A minibinder against a dinitrogenase iron-molybdenum cofactor biosynthesis protein

The surface this binder covers consists of a glycine-rich loop, the helix that follows it and a neighbouring helix, all part of a bacterial dinitrogenase iron-molybdenum cofactor biosynthesis protein. The 74-residue binder lays two helices of its own across the site. Every structure and binding outcome here is predicted by computation, and none is measured.

Target sequence: MKIAISAEGNNIEARVDPRFGRCEYFAITSEDKDQWEHISNPGASAGGGAGIHTAQELVNRKVEYVLTGRIGPNAMDVLQAAGIKVYTGASGTVREAFEQYKNGLLTQSSTANASPHEGMGRGRK

Starting binder: TEEVRLQRQTVEMVRQPTAKYGRMARAVKAAGKDEAFYQRLKRTVKAFKMILKEEQKLLRRMEREKARERRRNN

Modelled complex:
């Protein structure tokens, strides 16, 4: 069971990056192995396509769960098509978010909680 | 023009994975060794195709708006 957490750095003490598509890293762990892999997000600096590239990368790595703060509609559509379960509202460090997940403190979401029209629009300054 | 250029790049960033994972889905099906992954890829490719269609519609709208602005400024 693979879990990916959006992160601002490449270690488990880094803060959760609240942005799914534009986060700099993902921390990936398997509950059974208690091991962490850290990857750079290939979609981090893309304009309007970041979320879909990011989502597909996690699909290719056979991720089953995503912990993040906020996620846009296109990324959510791709993750849901793949059967990946998304937990929004993750915060603190990567380690703390994983503990929140294990303790049942995160809520699974089936809807995006970031909108292009809520001030997180593409290409805005 | 700058905004149109960025939207053209966005369309290409969706087009590339759409084509790539379409080919991968066909290869996985032909190998016949991982039906679950094939079904997952089929669904993600379908989602990419719908997203691509929406991004192309946005690009066409932006191109029309820029052409109209140029004519008004002349």
């Amino acid at each position: 069971m693979k879990i990916a957490i959006s992160a601002e750095g490449n270690n488990i003490e880094a803060r959760v990056d609240p942005r799914f598509g534009r986060c700099e890293y993902f921390a990936i762990t398997s509950e059974d192995k208690d091991q962490w892999e850290h990857i750079s997000n290939p979609g981090a600096s893309a304009g309007g396509g970041a979320g879909i590239h990011t989502a597909q990368e996690l699909v290719n790595r056979k991720v089953e769960y995503v912990l993040t703060g906020r996620i846009g509609p296109n990324a959510m559509d791709v993750l849901q098509a793949a059967g990946i379960k998304v937990y929004t509202g993750a915060s603190g460090t990567v380690r703390e978010a994983f503990e929140q997940y294990k303790n049942g403190l995160l809520t699974q979401s089936s809807t995006a909680n970031a909108s292009p029209h809520e001030g997180m629009g593409r290409g805005r300054k | 023009t700058e905004e149109v250029r960025l939207q053209r790049q966005t369309v290409e960033m969706v087009r590339q994975p759409t084509a790539k994972y379409g080919r991968m889905a066909r290869a996985v099906k032909a190998a016949g060794k991982d039906e679950a992954f094939y079904q997952r890829l089929k669904r993600t490719v379908k989602a990419f195709k719908m997203i691509l269609k929406e991004e192309q519609k946005l690009l066409r709208r932006m191109e029309r708006e820029k052409a109209r602005e140029r004519r008004r400024n002349n």

At the start, the binder's first helix sets Thr10, Val14 and Pro17 against target Gly48, Ile52 and His53 respectively, and Tyr21 against target Gln56 and Asn60. On its second helix, Arg40 and Arg43 hydrogen-bond to the target backbone, while Thr44, Phe48 and Ile51 cover a largely nonpolar patch around target Ile52 and Val78. All mutations are in the binder, and each variant is compared with its parent, the best design so far.

D34L is predicted to bind far worse. Binder Asp34 sits in the loop between the helices and only grazes target Lys62, yet with leucine the binder cannot be placed reliably. So slight a contact hardly explains this, though aspartate may support the turn or offer a useful charge.

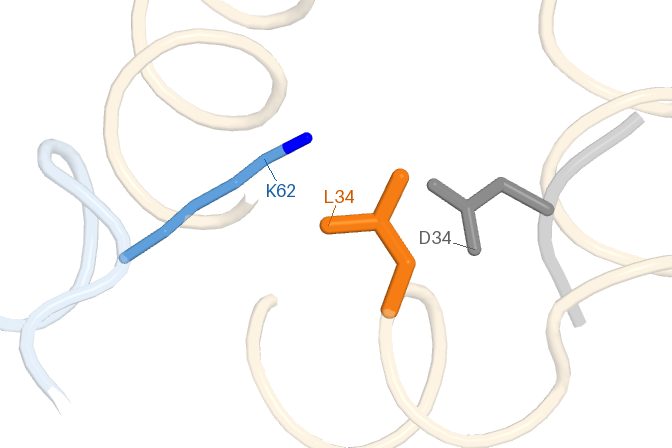
D34L near target Lys62, overlaid on the parent's pose, with the old side chain gray, the new one orange and target residues blue. In every panel, a dashed line is a polar contact in that particular model; only those that persist from model to model count as bonds in the text.

D34Y/E55Y comes out far behind in the prediction. Two acidic binder residues, lightly touching target Lys62 and Asn74 respectively, become bulky aromatics, and no dependable binding position emerges. The preceding variant casts suspicion on position 34, but neither tyrosine is tested alone.

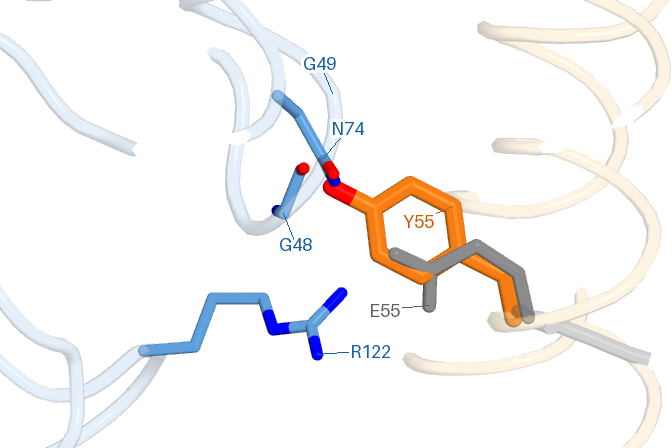
E55Y, overlaid on the parent's pose, with target Gly48, Gly49, Asn74 and Arg122.

L58M leaves predicted binding about the same. Leu58, on the binder's second helix, has no consistent partner, whereas the longer methionine reaches target Arg124. The added contact brings no evident benefit, and the starting design remains the parent.

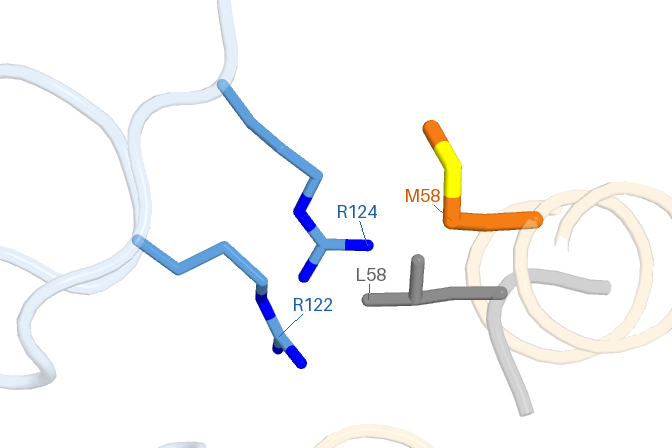
L58M beside target Arg122 and Arg124.

M13A is predicted to bind far better and becomes the parent. Met13, on the binder's first helix, brushes target Ala46, Gly49, Ile52 and His53; alanine rests on His53, and the binder shifts. Binder Leu6 now meets target Gly47 and binder Gln9 hydrogen-bonds to the backbone of target Gly48, although binder Thr44 loses its packing on target Val59, Ala81 and Ala82. The long methionine probably holds the helix away from the glycine-rich loop.

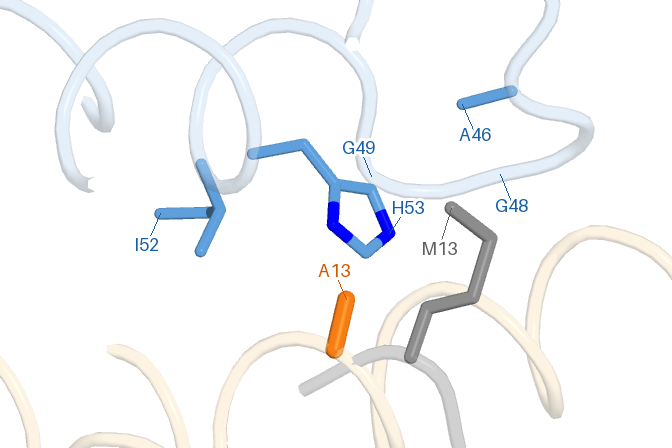
M13A among target Ala46, Gly48, Gly49, Ile52 and His53.

With V14A, the design comes out ahead in the prediction, and the mutation is kept. Binder Val14 lies against target Ile52, which alanine only skims. In exchange, binder Ala13 gains packing on Ile52, and binder Phe48 on target Ile52 and Gln56. Removing the branched side chain seems to let its neighbours settle, and alanine also favors a helix.

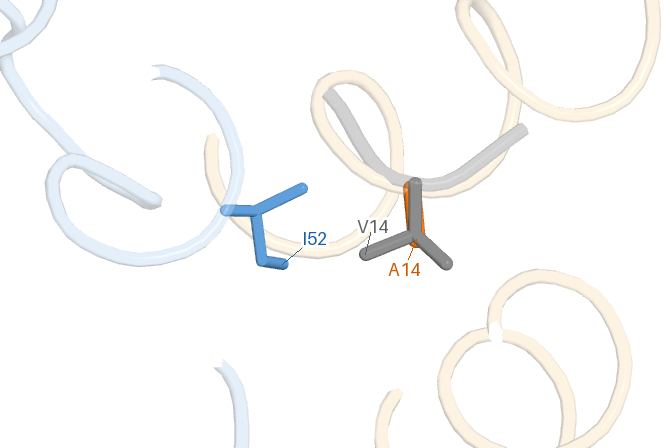
V14A next to target Ile52.

Q9M/Y21I is predicted to bind far worse. Binder Gln9 and Tyr21 hydrogen-bond to the target backbone at Gly48 and Gln56 respectively. Methionine instead touches target Gly47, and isoleucine still covers target Gln56 and Val59, but neither side chain can donate a hydrogen bond. Binder Leu6 and Thr10 also lose loop contacts, despite gains at Ala13 and Pro17. The lost bonds are a likely cause, with each mutation's share unknown.

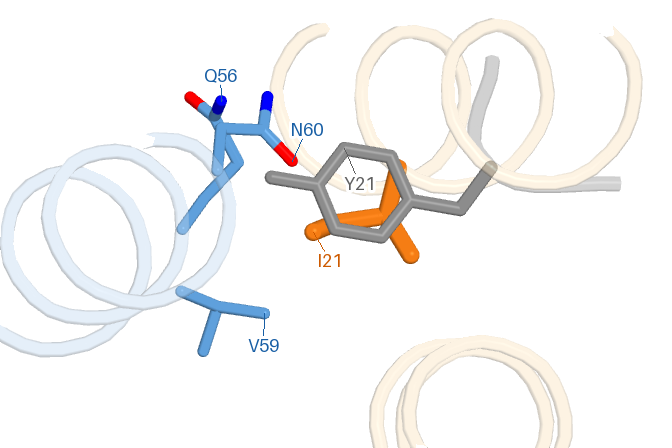
Y21I with target Gln56, Val59 and Asn60.

For Q9L/I51Q, the prediction falls far behind the parent, with no trustworthy placement of the binder. Leucine cannot reproduce the bond from binder Gln9 to target Gly48, and glutamine puts a polar group where binder Ile51 leans on target Asn74. Either change, or both, could be responsible.

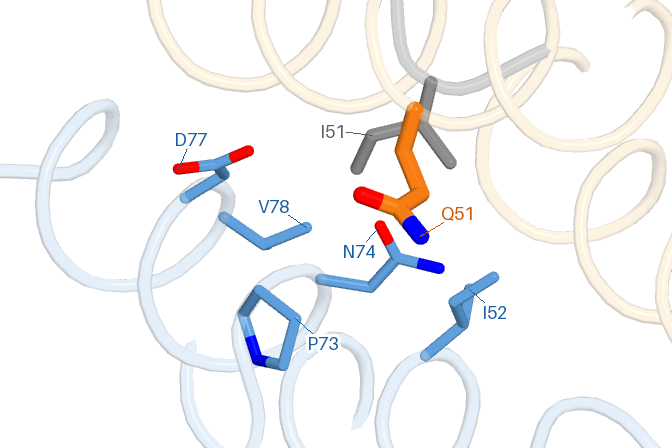
I51Q, overlaid on the parent's pose, with target Ile52, Pro73, Asn74, Asp77 and Val78.

E55G is predicted to bind far worse. In this parent, binder Glu55 hydrogen-bonds to target Asn74. Glycine makes no lasting contact, and binder Phe48 also comes off target Gln56. Beyond deleting a polar bond, the flexible glycine may loosen the second helix.

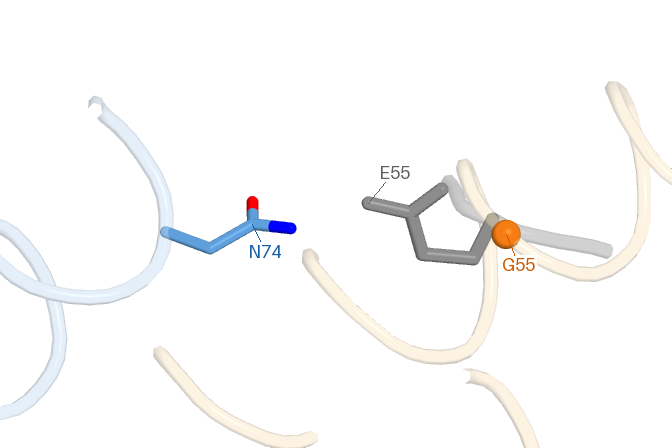
E55G opposite target Asn74.

T44V comes out ahead in the prediction and is carried forward. Binder Thr44 sits loosely over target Val59, Val78, Ala81 and Ala82, while valine packs against both alanines. Exchanging a hydroxyl for a methyl keeps the shape and plausibly suits this nonpolar patch. Binder Leu6 gains contact with target Gly48 and binder Ile51 with target Ile52, although binder Tyr21, Phe37 and Phe48 each give up an interaction.

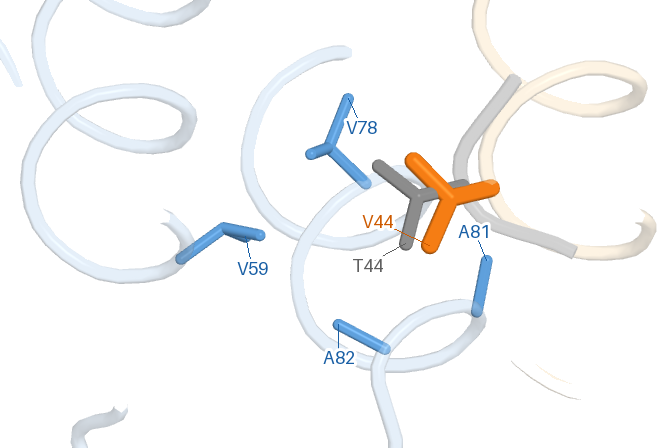
T44V over target Val59, Val78, Ala81 and Ala82.

E3D makes no real difference to predicted binding and is not kept. Near the start of the binder's first helix, neither acid engages the target steadily, and the charge is unchanged.

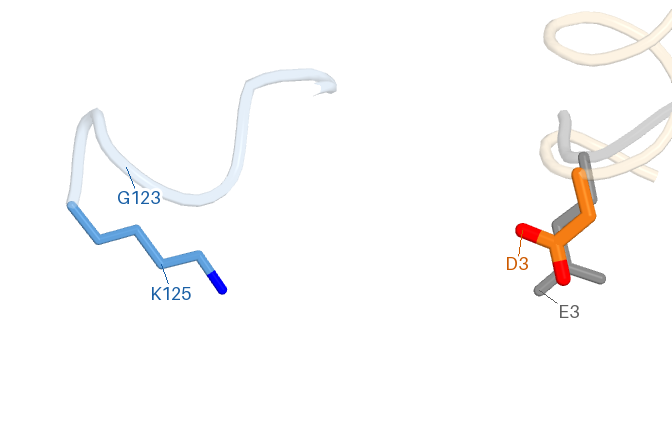
E3D with target Gly123 and Lys125.

The A13H variant is predicted to bind worse. Histidine adds a hydrogen bond to the backbone of target Gly48 but loses alanine's packing on target Ile52 and His53. Together with the methionine result, this suggests that a close fit at binder position 13 matters more than an extra polar bond.

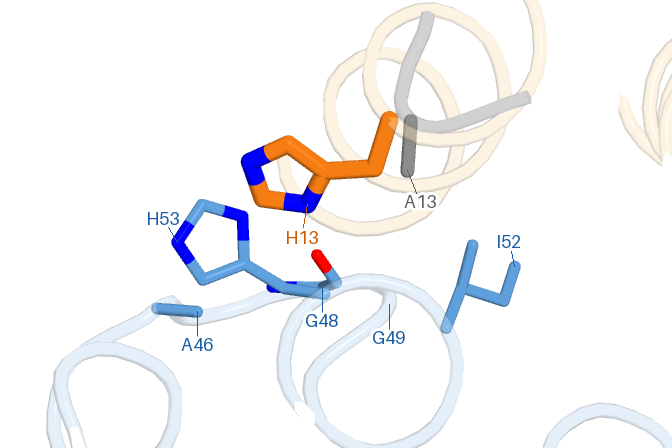
A13H among target Ala46, Gly48, Gly49, Ile52 and His53.

Y21N puts the design behind in the prediction. Binder Tyr21 lies across target Gln56 and Val59 and hydrogen-bonds to target Asn60; asparagine offers just a hydrogen bond to Gln56. Binder Phe48 regains its contact with that glutamine, but this apparently cannot replace the ring's reach and broad surface.

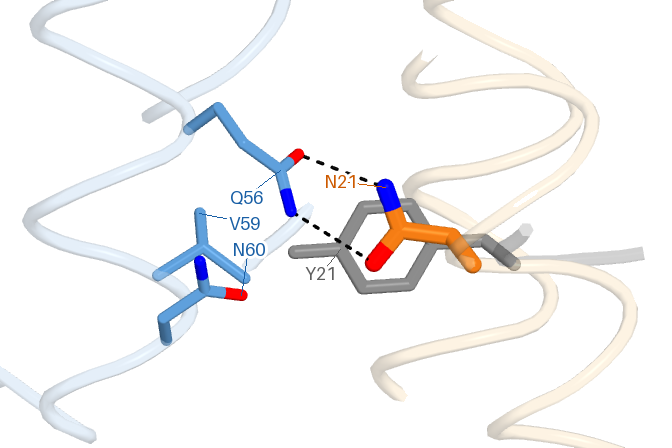
Y21N facing target Gln56, Val59 and Asn60.

E55H is predicted to bind worse. The bond from binder Glu55 to target Asn74 disappears, and the binder adopts a different pose, with histidine against target Ile52 and His53 and hydrogen-bonded to target Gln56. These contacts belong to a rearranged interface, which suggests that glutamate helps hold the second helix in register.

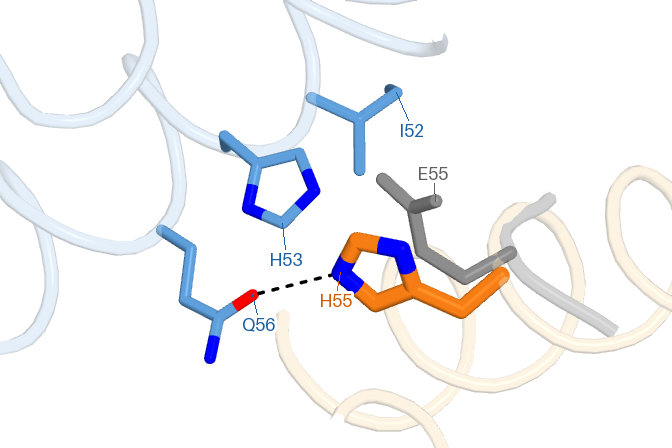
E55H with target Ile52, His53 and Gln56, the parent overlaid on the new pose.

P17A/F37E is predicted to bind better and becomes the parent. Binder Pro17 presses on target Gln56, whereas alanine only grazes it and target Ile52. Binder Phe37 has no steady partner, and glutamate there lightly touches target Lys62. Binder Tyr21 and Arg40 gain hydrogen bonds to the target backbone at Gln56 and Val59 respectively, and binder Phe48 returns to Gln56. Removing proline may relax the first helix, and glutamate may attract the lysine, but their effects cannot be separated.

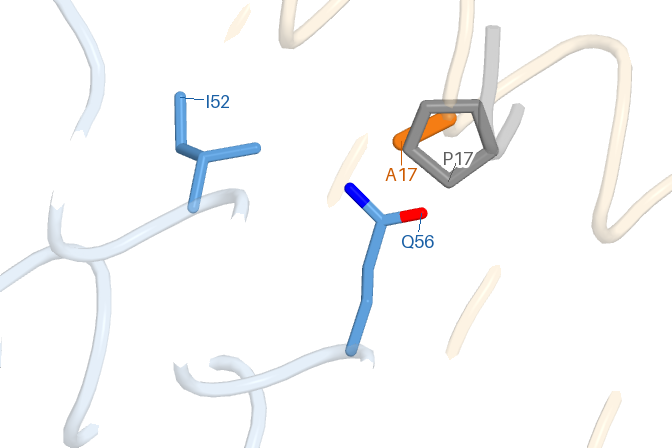
P17A beside target Ile52 and Gln56.

Y38H comes out about level in the prediction, so the parent stays. Neither ring at this position on the binder's second helix makes a sustained contact with the target.

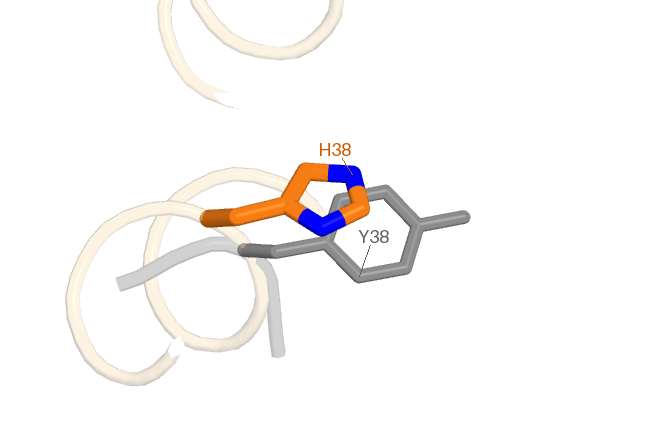
Y38H, with no target residue near enough to draw.

With K20R, predicted binding is essentially unchanged. Binder Lys20, on the first helix, skims target Gln56 and Asn60, and arginine forms a hydrogen bond to Gln56. Competition from water may make such a bond worth little, and lysine is retained.

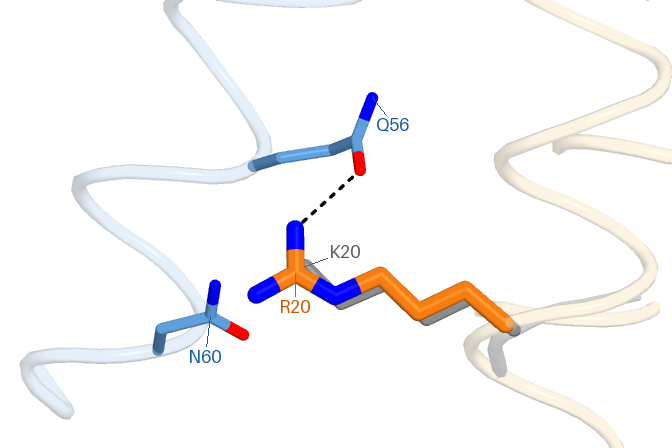
K20R near target Gln56 and Asn60.

K20N/R71A is predicted to bind about as well as the parent and is not adopted. The shorter asparagine drops lysine's faint contacts, binder position 71 stays clear of the target, and binder Ala17 gains packing on target Gln56. Position 20 appears to tolerate different polar side chains.

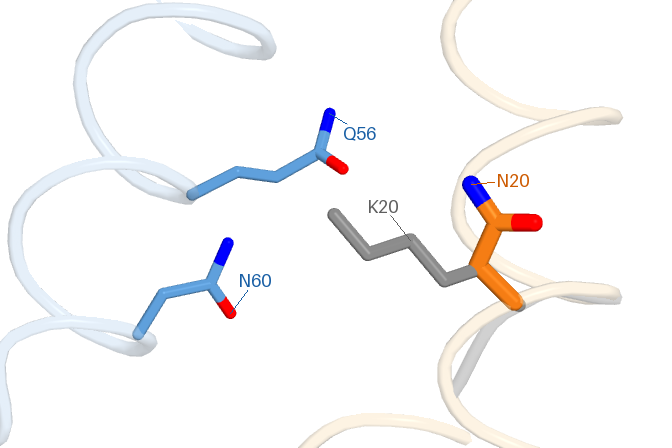
K20N with target Gln56 and Asn60.

R71A alone roughly ties with the parent in the prediction and is also left out. Neither arginine nor alanine at this far end of the binder's second helix has a regular partner on the target.

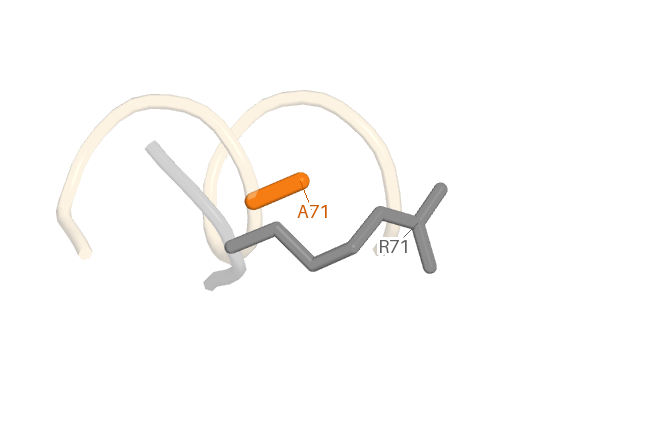
R71A, with no target residue close enough to show.

The best design overall carries M13A/V14A/P17A/F37E/T44V. It is predicted to bind far better than the start, and its interface is modelled with confidence.

Final binder: TEEVRLQRQTVEAARQATAKYGRMARAVKAAGKDEAEYQRLKRVVKAFKMILKEEQKLLRRMEREKARERRRNN

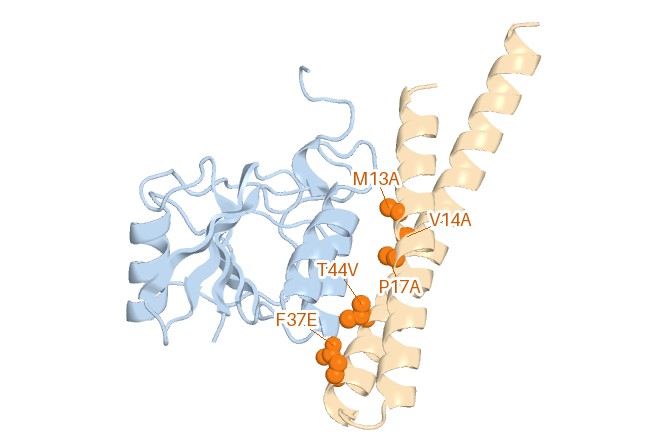
The final complex, with the target pale blue, the binder pale orange and side chains that differ from the start as orange spheres.

The predictions favor a first helix that lies close to the target. Binder Leu6, Gln9 and Thr10 meet the glycine-rich loop, with the two polar residues hydrogen-bonding to its backbone. Alanine is preferred at binder positions 13 and 14, near target Ile52 and His53, while Ala17 and Glu37 are supported only as a pair. Binder position 21 suits tyrosine, which combines packing on target Gln56 and Val59 with hydrogen bonds to target Gln56 and Asn60.

On the second helix, the predictions favor nonpolar Val44, Phe48 and Ile51 over the patch formed by target Ile52, Val78, Ala81 and Ala82. Polar contacts flank them: binder Arg40 and Arg43 bond to the target backbone, and binder Glu55 to target Asn74 and His117. The mutations tried at binder positions 3, 20, 38, 58 and 71 matter little. The changes to avoid are bulk at position 13, loss of Tyr21 or Glu55, and a hydrophobic replacement for loop residue Asp34; nonpolar replacements for Gln9 are also suspect, though seen only alongside other mutations.